Engineer: The lone tryptophan of Mini-ribonuclease 3, from Bacillota, lies in the site this nanobody faces.

The target sequence is: MPVQTLAYIGDAVYELFVRQLVLSKHRAKPGRLHSLSIQYAKAVYQAAAALRILDLLTETEKNILLRGRNADPGTIAKNASPQEYRWASGLESLLGYLHLSGEHERLEELLLLIVEEGKDHASGQ

The starting nanobody is: QVQLQESGGGLVQAGGSLRLSCAVSGSGFNIDLMGWYRQAPGKQREFVASILDSGNTVYRDSVKGRFTISRDNAKNTVYLQMNSLKPEDTAVYYCNAYAEPIDNPNSIEEYWGQGTQVTVSS

Predicted structure:
């Protein structure tokens, strides 16, 4: 399966997880929930998450992320560096791969690690 | 092609500071991501910090606030300033880089240095 197709699915996987996370943490109207979720969905945030988890990946997982990063994006994001956009795309390719492969326990494990960084937490992890 | 050379390791007392350097040599590439990893005896290698050519940085939680990663893109050199060192920071520190060949910009390759020992005594 092409890595662009994996990223297509992975974008939806990531978005669903982020919305569920924001909903679990906040009692707010939908407009506020949307604003909170956007911070996790930015290419800058996804790129940082990808970089943070690189050393936790198996060889197969890392290869898929790098292939997704290496694919020609076709469109350059206006508010992210080219490298940030490419690393974010690599992350989405990996998430799509894990989802379509049925590796749901591994997918959830990585998703939890990805969304923990950079949040305002008054309490524990 | 691409070679990484770490320096700056050594022995320091707890609470002290060290600055690691890693120079990337070779031609025909752009260095996208540089970073530092470490491995203590009998443990798996772990992420410490990384920095994109844009300057965006990521840190392991246990070093955040004590360590600062920076890079000099003109010299293709990454630095790790390590302050408030603890015995738990004792490890071999490895430089890591992802290089993109100039003539094949949609291909990226990973490179590792040979490591430099950091020892923090109590």
């Amino acid at each position: 399966m092409p890595v662009q197709t994996l990223a297509y699915i992975g974008d939806a996987v990531y978005e669903l997880f982020v919305r569920q996370l924001v909903l679990s943490k906040h009692r707010a109207k939908p407009g506020r929930l949307h604003s909170l979720s956007i911070q996790y969905a930015k290419a800058v945030y996804q790129a940082a998450a990808a970089l943070r988890i690189l050393d936790l990946l198996t060889e197969t997982e890392k290869n898929i992320l790098l292939r997704g990063r290496n694919a020609d994006p076709g469109t350059i994001a206006k508010n992210a560096s080219p490298q940030e956009y490419r690393w974010a795309s690599g992350l989405e390719s990996l998430l799509g791969y894990l989802h379509l492969s049925g590796e749901h326990e591994r997918l959830e494990e990585l998703l939890l690690l990805i969304v923990e960084e950079g949040k305002d937490h008054a309490s524990g992890q | 092609q691409v070679q990484l050379q770490e320096s700056g390791g050594g022995l320091v007392q707890a609470g002290g500071s060290l600055r690691l350097s890693c120079a990337v040599s070779g031609s025909g590439f752009n260095i996208d991501l540089m970073g530092w990893y470490r491995q203590a005896p009998g443990k798996q290698r772990e992420f410490v910090a990384s920095i994109l050519d844009s300057g965006n940085t990521v840190y392991r939680d246990s070093v955040k606030g004590r360590f600062t990663i920076s890079r000099d893109n003109a010299k293709n050199t990454v630095y790790l300033q390590m302050n408030s060192l603890k015995p738990e920071d004792t490890a071999v520190y490895y430089c890591n880089a992802y290089a993109e060949p100039i003539d094949n910009p949609n291909s990226i390759e990973e490179y590792w240095g040979q490591g430099t020992q950091v020892t923090v005594s109590s």

How do they meet?

Analyst: Numbering sequentially along each chain, target Trp87 and Leu51 form a hydrophobic patch under binder Leu33. The binder's CDR3 loop reaches target Lys62, Leu66, Arg69 and Asn70. All structures and binding effects here are computed, not measured.

Engineer: Call the best design so far the template. What does L33P do in CDR1?

Analyst: Predicted binding is stronger, so this becomes the template. Proline keeps leucine's contacts with target Leu51 and Trp87. Binder Asp32 loses contacts, while Pro105 gains backbone hydrogen bonds to target Arg69 and Arg86. The rigid ring may change how the loops settle.

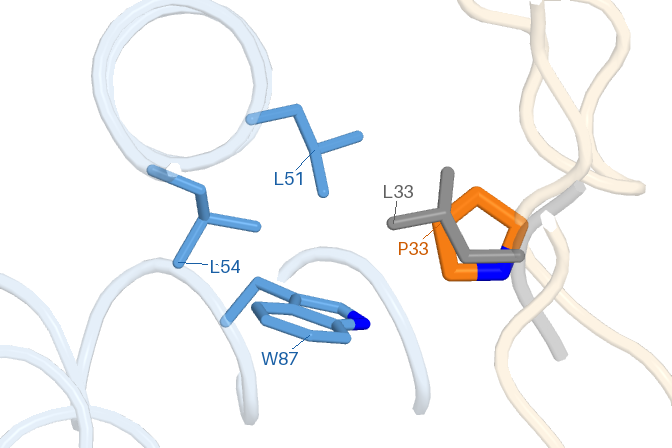
L33P beside target Leu51, Leu54 and Trp87, with the old side chain gray, the new one orange and target residues blue. The close-ups each come from a single predicted structure, whose polar contacts are dashed; the text goes by what most predictions agree on, which may be fewer bonds.

Engineer: And N56L+E100M+I108P, across CDR2 and CDR3?

Analyst: That variant is inferior by the score. The pose shifts, and the mutations remove a hydrogen bond to target Glu84, salt bridges to Arg69 and Arg86, and a backbone hydrogen bond to Asn70, respectively. Any of these losses could matter.

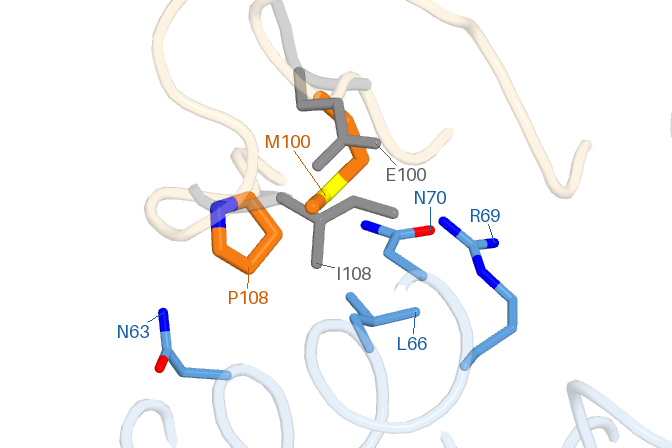
I108P and E100M near target Leu66, Arg69 and Asn70, with the old binder laid onto the new pose.

Engineer: What about Y59E+Y98V+S107N?

Analyst: Predicted binding is far weaker, and no reliable pose emerges. In the template, CDR3's Tyr98 rests against target Leu54 and Trp87, while the other two only graze the target. Losing that ring is a plausible cause, though not isolated.

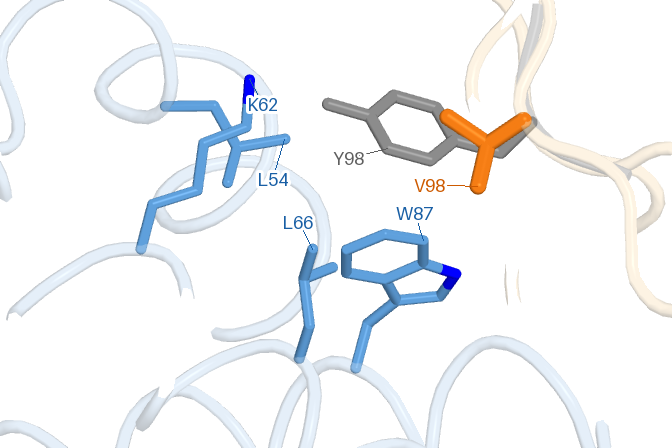
Y98V laid onto the earlier pose, near target Leu54, Lys62, Leu66 and Trp87.

Engineer: How does P33S+Y98A+N106V fare?

Analyst: It is far inferior by the score, with no dependable placement. It replaces both rings that lie against target Trp87, plus a CDR3 asparagine bonded to target Arg86, so the blame cannot be assigned.

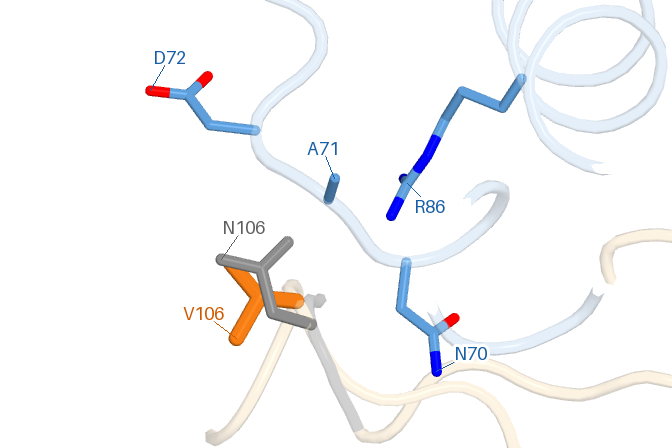
N106V near target Asn70, Ala71, Asp72 and Arg86.

Engineer: And S107I alone, in CDR3?

Analyst: Binding is predicted to be weaker. Either side chain only brushes target Asn70, but binder Pro105 loses its backbone bonds to target Arg69 and Arg86. The branched isoleucine may disturb the loop.

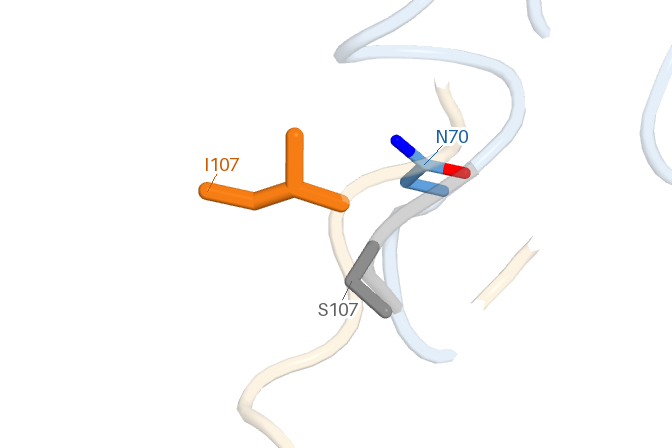
S107I beside target Asn70.

Engineer: What comes of D53E+E109Y?

Analyst: Predicted binding is about the same, and the template stays. Neither position, in CDR2 and CDR3 respectively, holds a lasting contact before or after. Binder Pro105 and Asn106 lose some contacts at no evident cost.

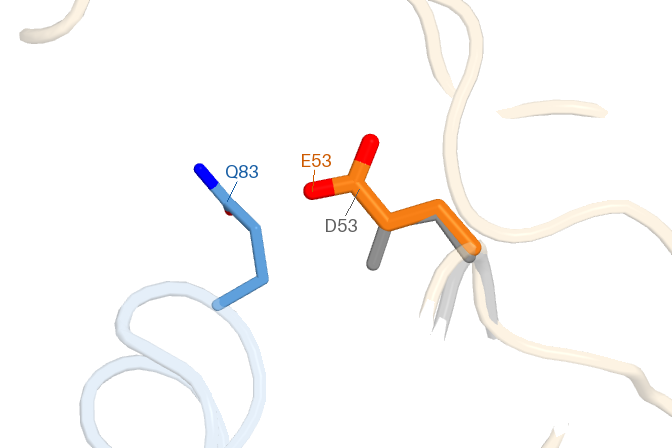
D53E near target Gln83.

Engineer: What does P33Q do?

Analyst: It makes predicted binding much weaker. Glutamine keeps target Leu51 but loses Trp87, and binder Asp32 regains its original contacts while Pro105 loses its bonds. A flexible polar chain seems ill suited to this hydrophobic patch.

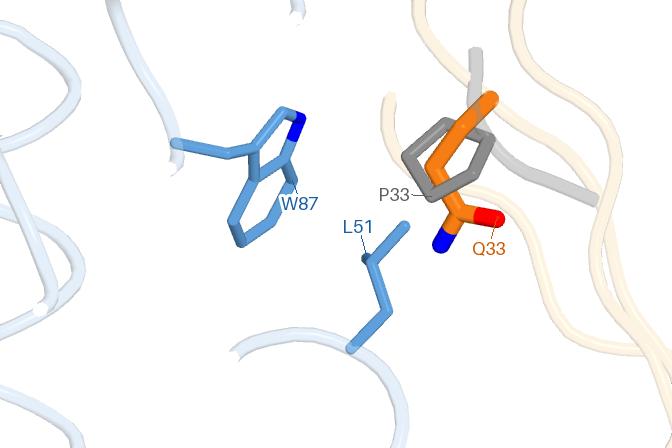
P33Q beside target Leu51 and Trp87.

Engineer: How about D53E+T57A+E100D?

Analyst: This variant is superior by the score and becomes the template. In CDR3, the shorter Asp100 keeps the salt bridge to target Arg69, gives up Arg86 and hydrogen-bonds to Asn70. Binder Glu53 and Ala57 hardly reach the target. The pose shifts, bringing binder Asp32 onto target Trp87 and leaving binder Ile108 against target Leu66 and Arg67. No single mutation can take the credit.

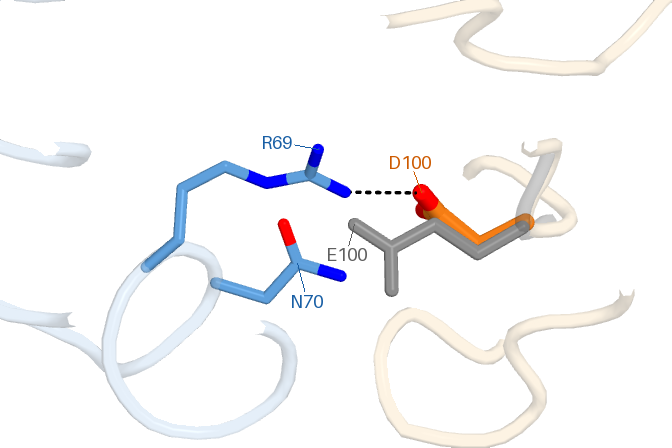
E100D near target Arg69 and Asn70, with the old binder laid onto the new pose.

Engineer: And S50E+I108L?

Analyst: Predicted binding is far weaker. CDR2's Glu50 lies against target Leu51, as serine does, which may put a charge in unfavorable surroundings. Binder Leu108 adds target Asn63 to its contacts, but the pose moves and binder Asp32 lets go of target Trp87.

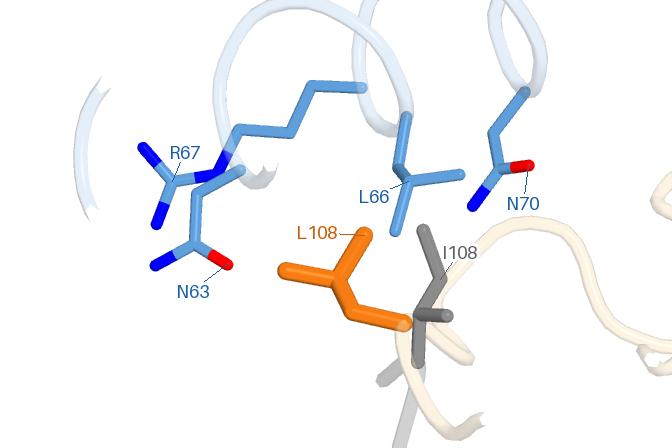
I108L among target Asn63, Leu66, Arg67 and Asn70.

Engineer: What happens with L52Y+P105N+I108Y?

Analyst: By the score it is far inferior. The binder sits differently: its CDR2 residue 52 leaves target Ala47, Leu51 and Trp87 for the stretch from Asn70 to Pro73. Binder residue 105 loses target Asn70, although binder Tyr108 bonds to it. Perhaps the larger rings do not fit the earlier pose.

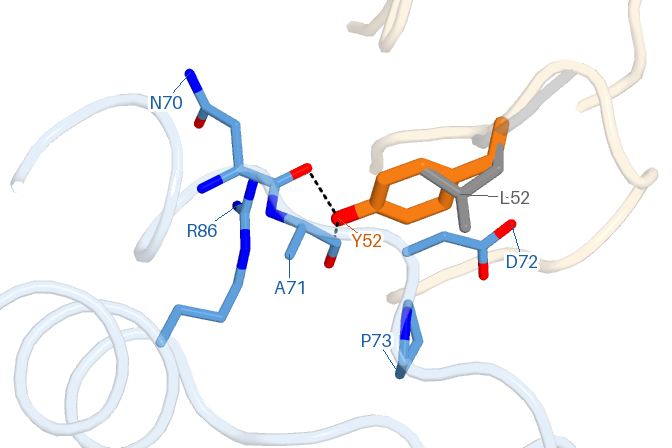
L52Y near target Asn70, Ala71, Asp72 and Pro73, with the old binder laid onto the new pose.

Engineer: And I108Q by itself?

Analyst: Predicted binding is much weaker. Isoleucine nestles against target Leu66 and Arg67, whereas glutamine finds no stable partner and the pose shifts. This spot appears to need nonpolar packing.

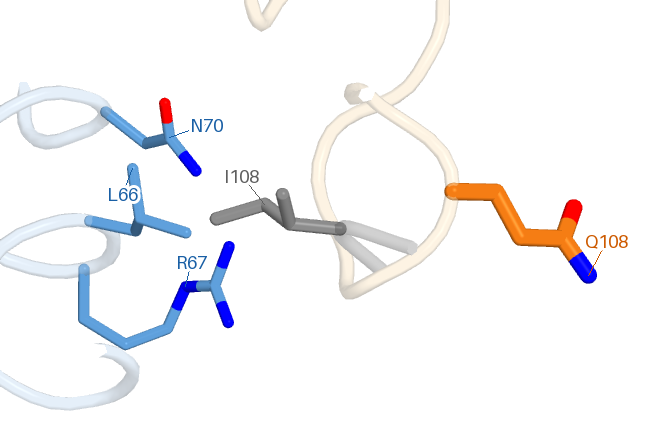
I108Q near target Leu66, Arg67 and Asn70.

Engineer: What about I108L by itself?

Analyst: It too is far inferior by the score. Leucine trades target Leu66 and Arg67 for Arg69, and binder Tyr98 and Asp100 lose hydrogen bonds to target Lys62 and Asn70. Since leucine and isoleucine are isomers, shape probably matters as well as hydrophobicity.

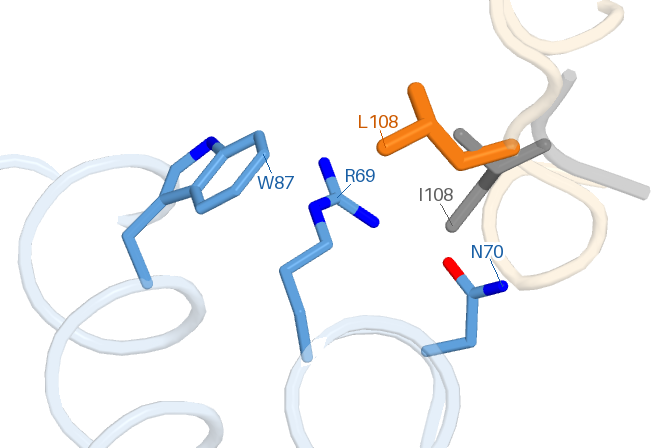
I108L near target Arg69, Asn70 and Trp87, with the old binder laid onto the new pose.

Engineer: How does N56L+S107N do?

Analyst: Predicted binding is stronger, and both mutations enter the template. CDR2's Leu56 gives up a hydrogen bond to the backbone of target Val44 and packs across Val44, Ala47 and Ala48, a nonpolar helical surface. Binder residue 107 has no persistent contact either way, so leucine is the likelier contributor, though not isolated. Both mutations also occur in earlier, inferior variants, so a combination can hide useful changes.

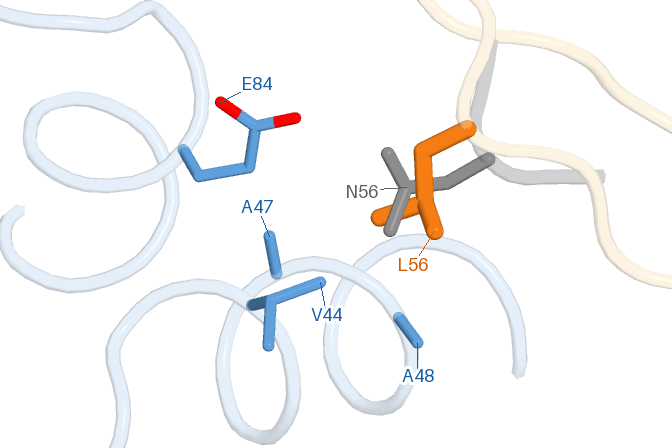
N56L beside target Val44, Ala47, Ala48 and Glu84.

Engineer: And I108L on this template?

Analyst: Again, predicted binding is far weaker. Leucine holds target Leu66 but not Arg67, and binder Asp100 again loses its bond to target Asn70. Isoleucine's branch near the backbone may help position CDR3.

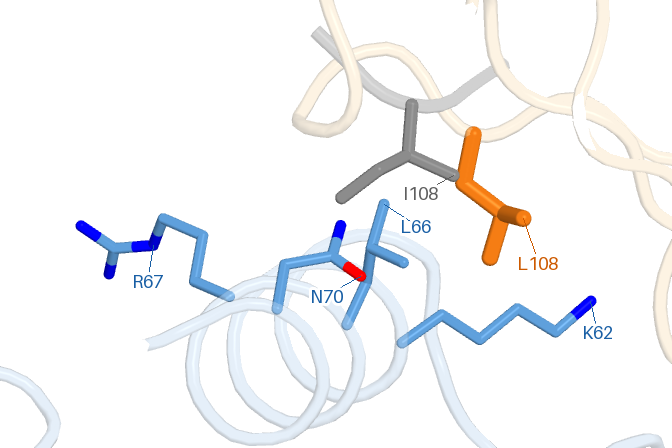
I108L near target Lys62, Leu66, Arg67 and Asn70.

Engineer: What does P33E+P105H give?

Analyst: A variant far inferior by the score. Where proline covers target Leu51, Leu54 and Trp87, binder Glu33 reaches only Leu51, echoing glutamine. Binder His105 loses the backbone bond to target Asn70, and the pose shifts. Either mutation could be responsible.

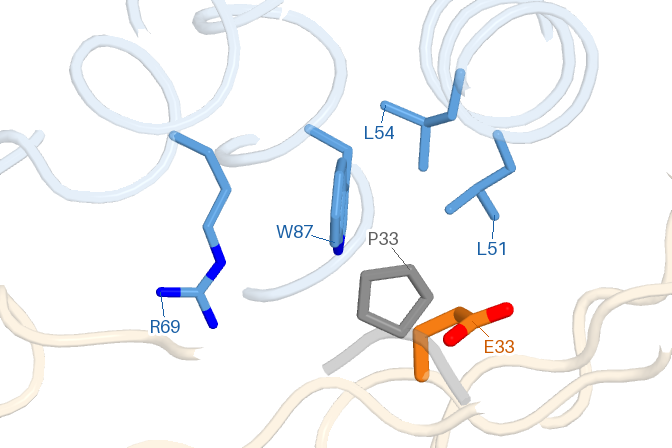
P33E near target Leu51, Leu54, Arg69 and Trp87.

Engineer: And I51L+L52W+Y98A?

Analyst: Predicted binding is much weaker, with no trustworthy pose to inspect. Binder Ile51 has little contact to lose, but tryptophan may crowd the space beside target Leu51 and Trp87. Alanine removes the tyrosine that lies on target Leu54 and Leu66 and bonds to Lys62.

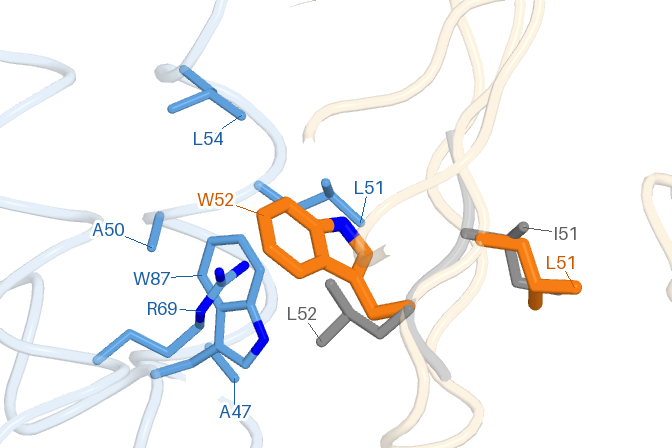
L52W and I51L laid onto the earlier pose, near target Ala47, Leu51, Leu54 and Trp87.

Engineer: What about D32F+S50A+S54F, in CDR1 and CDR2?

Analyst: It comes out far inferior by the score. Binder Phe32 replaces hydrogen bonds to target Arg69 and Trp87 with packing against Arg69. Binder Phe54 swaps a hydrogen bond to target Glu84 for contact with Gln83, Glu84 and Trp87, while binder Ala50 still meets target Leu51. Aromatic bulk seems a poor substitute for these polar bonds.

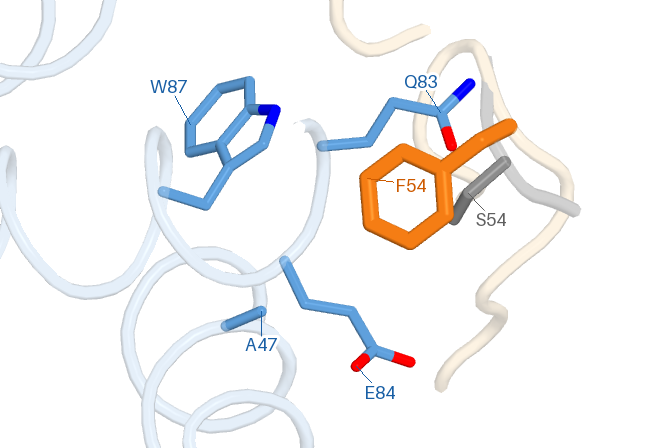
S54F beside target Ala47, Gln83, Glu84 and Trp87.

Engineer: And D32E+L52I+S54N?

Analyst: Predicted binding is stronger, making this the template. Binder Glu32 keeps the hydrogen bonds to target Arg69 and Trp87 and now also packs against both. Binder Asn54 keeps target Glu84, bonds to Ser81 and leans on Gln83, while binder Ile52 preserves contact with target Leu51 and Trp87. Longer reach with polarity intact may explain the gain, though the contributions cannot be separated.

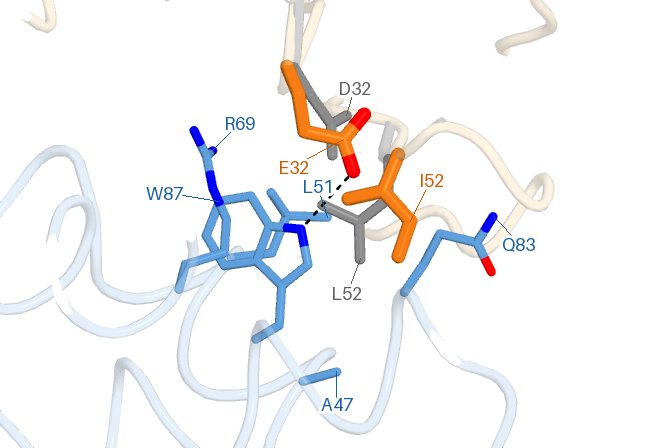
L52I and D32E near target Leu51, Arg69, Gln83 and Trp87.

Engineer: Which design is best overall?

Analyst: That one, carrying D32E+L33P+L52I+D53E+S54N+N56L+T57A+E100D+S107N. Its predicted binding is far stronger than the starting nanobody's, and its interface is modelled with confidence.

Its sequence is: QVQLQESGGGLVQAGGSLRLSCAVSGSGFNIEPMGWYRQAPGKQREFVASIIENGLAVYRDSVKGRFTISRDNAKNTVYLQMNSLKPEDTAVYYCNAYADPIDNPNNIEEYWGQGTQVTVSS

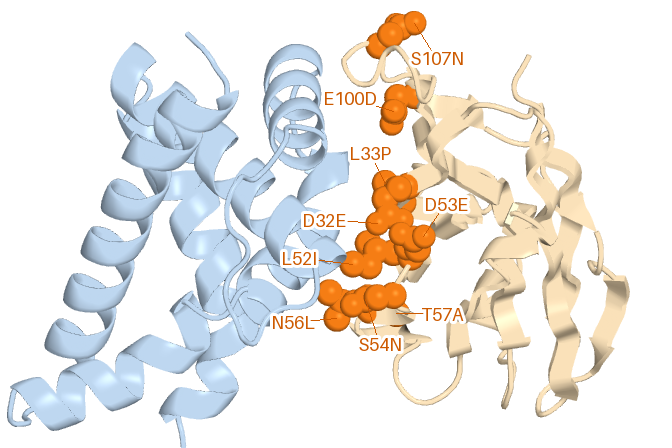
The whole final complex, with the target pale blue, the binder pale orange and side chains that differ from the start as orange spheres.

Engineer: So what does this target want from a binder?

Analyst: The predictions favor a compact nonpolar center: binder Pro33 and an aliphatic residue 52 against target Leu51 and Trp87, with binder Leu56 over target Val44, Ala47 and Ala48. In CDR3 they favor Ile108 against target Leu66 and Arg67, and probably binder Tyr98 against target Leu54, Lys62 and Leu66, although its replacements always come with other mutations.

Around that center they favor polar partners, on evidence from combined mutations: acidic binder residues 32 and 100 near target Arg69, and a hydrogen-bonding binder residue 54 facing target Ser81 and Glu84. They argue against long polar chains at binder position 33, small residues at 98, leucine or glutamine at 108 and, more tentatively, aromatic bulk at 32, 52 or 54.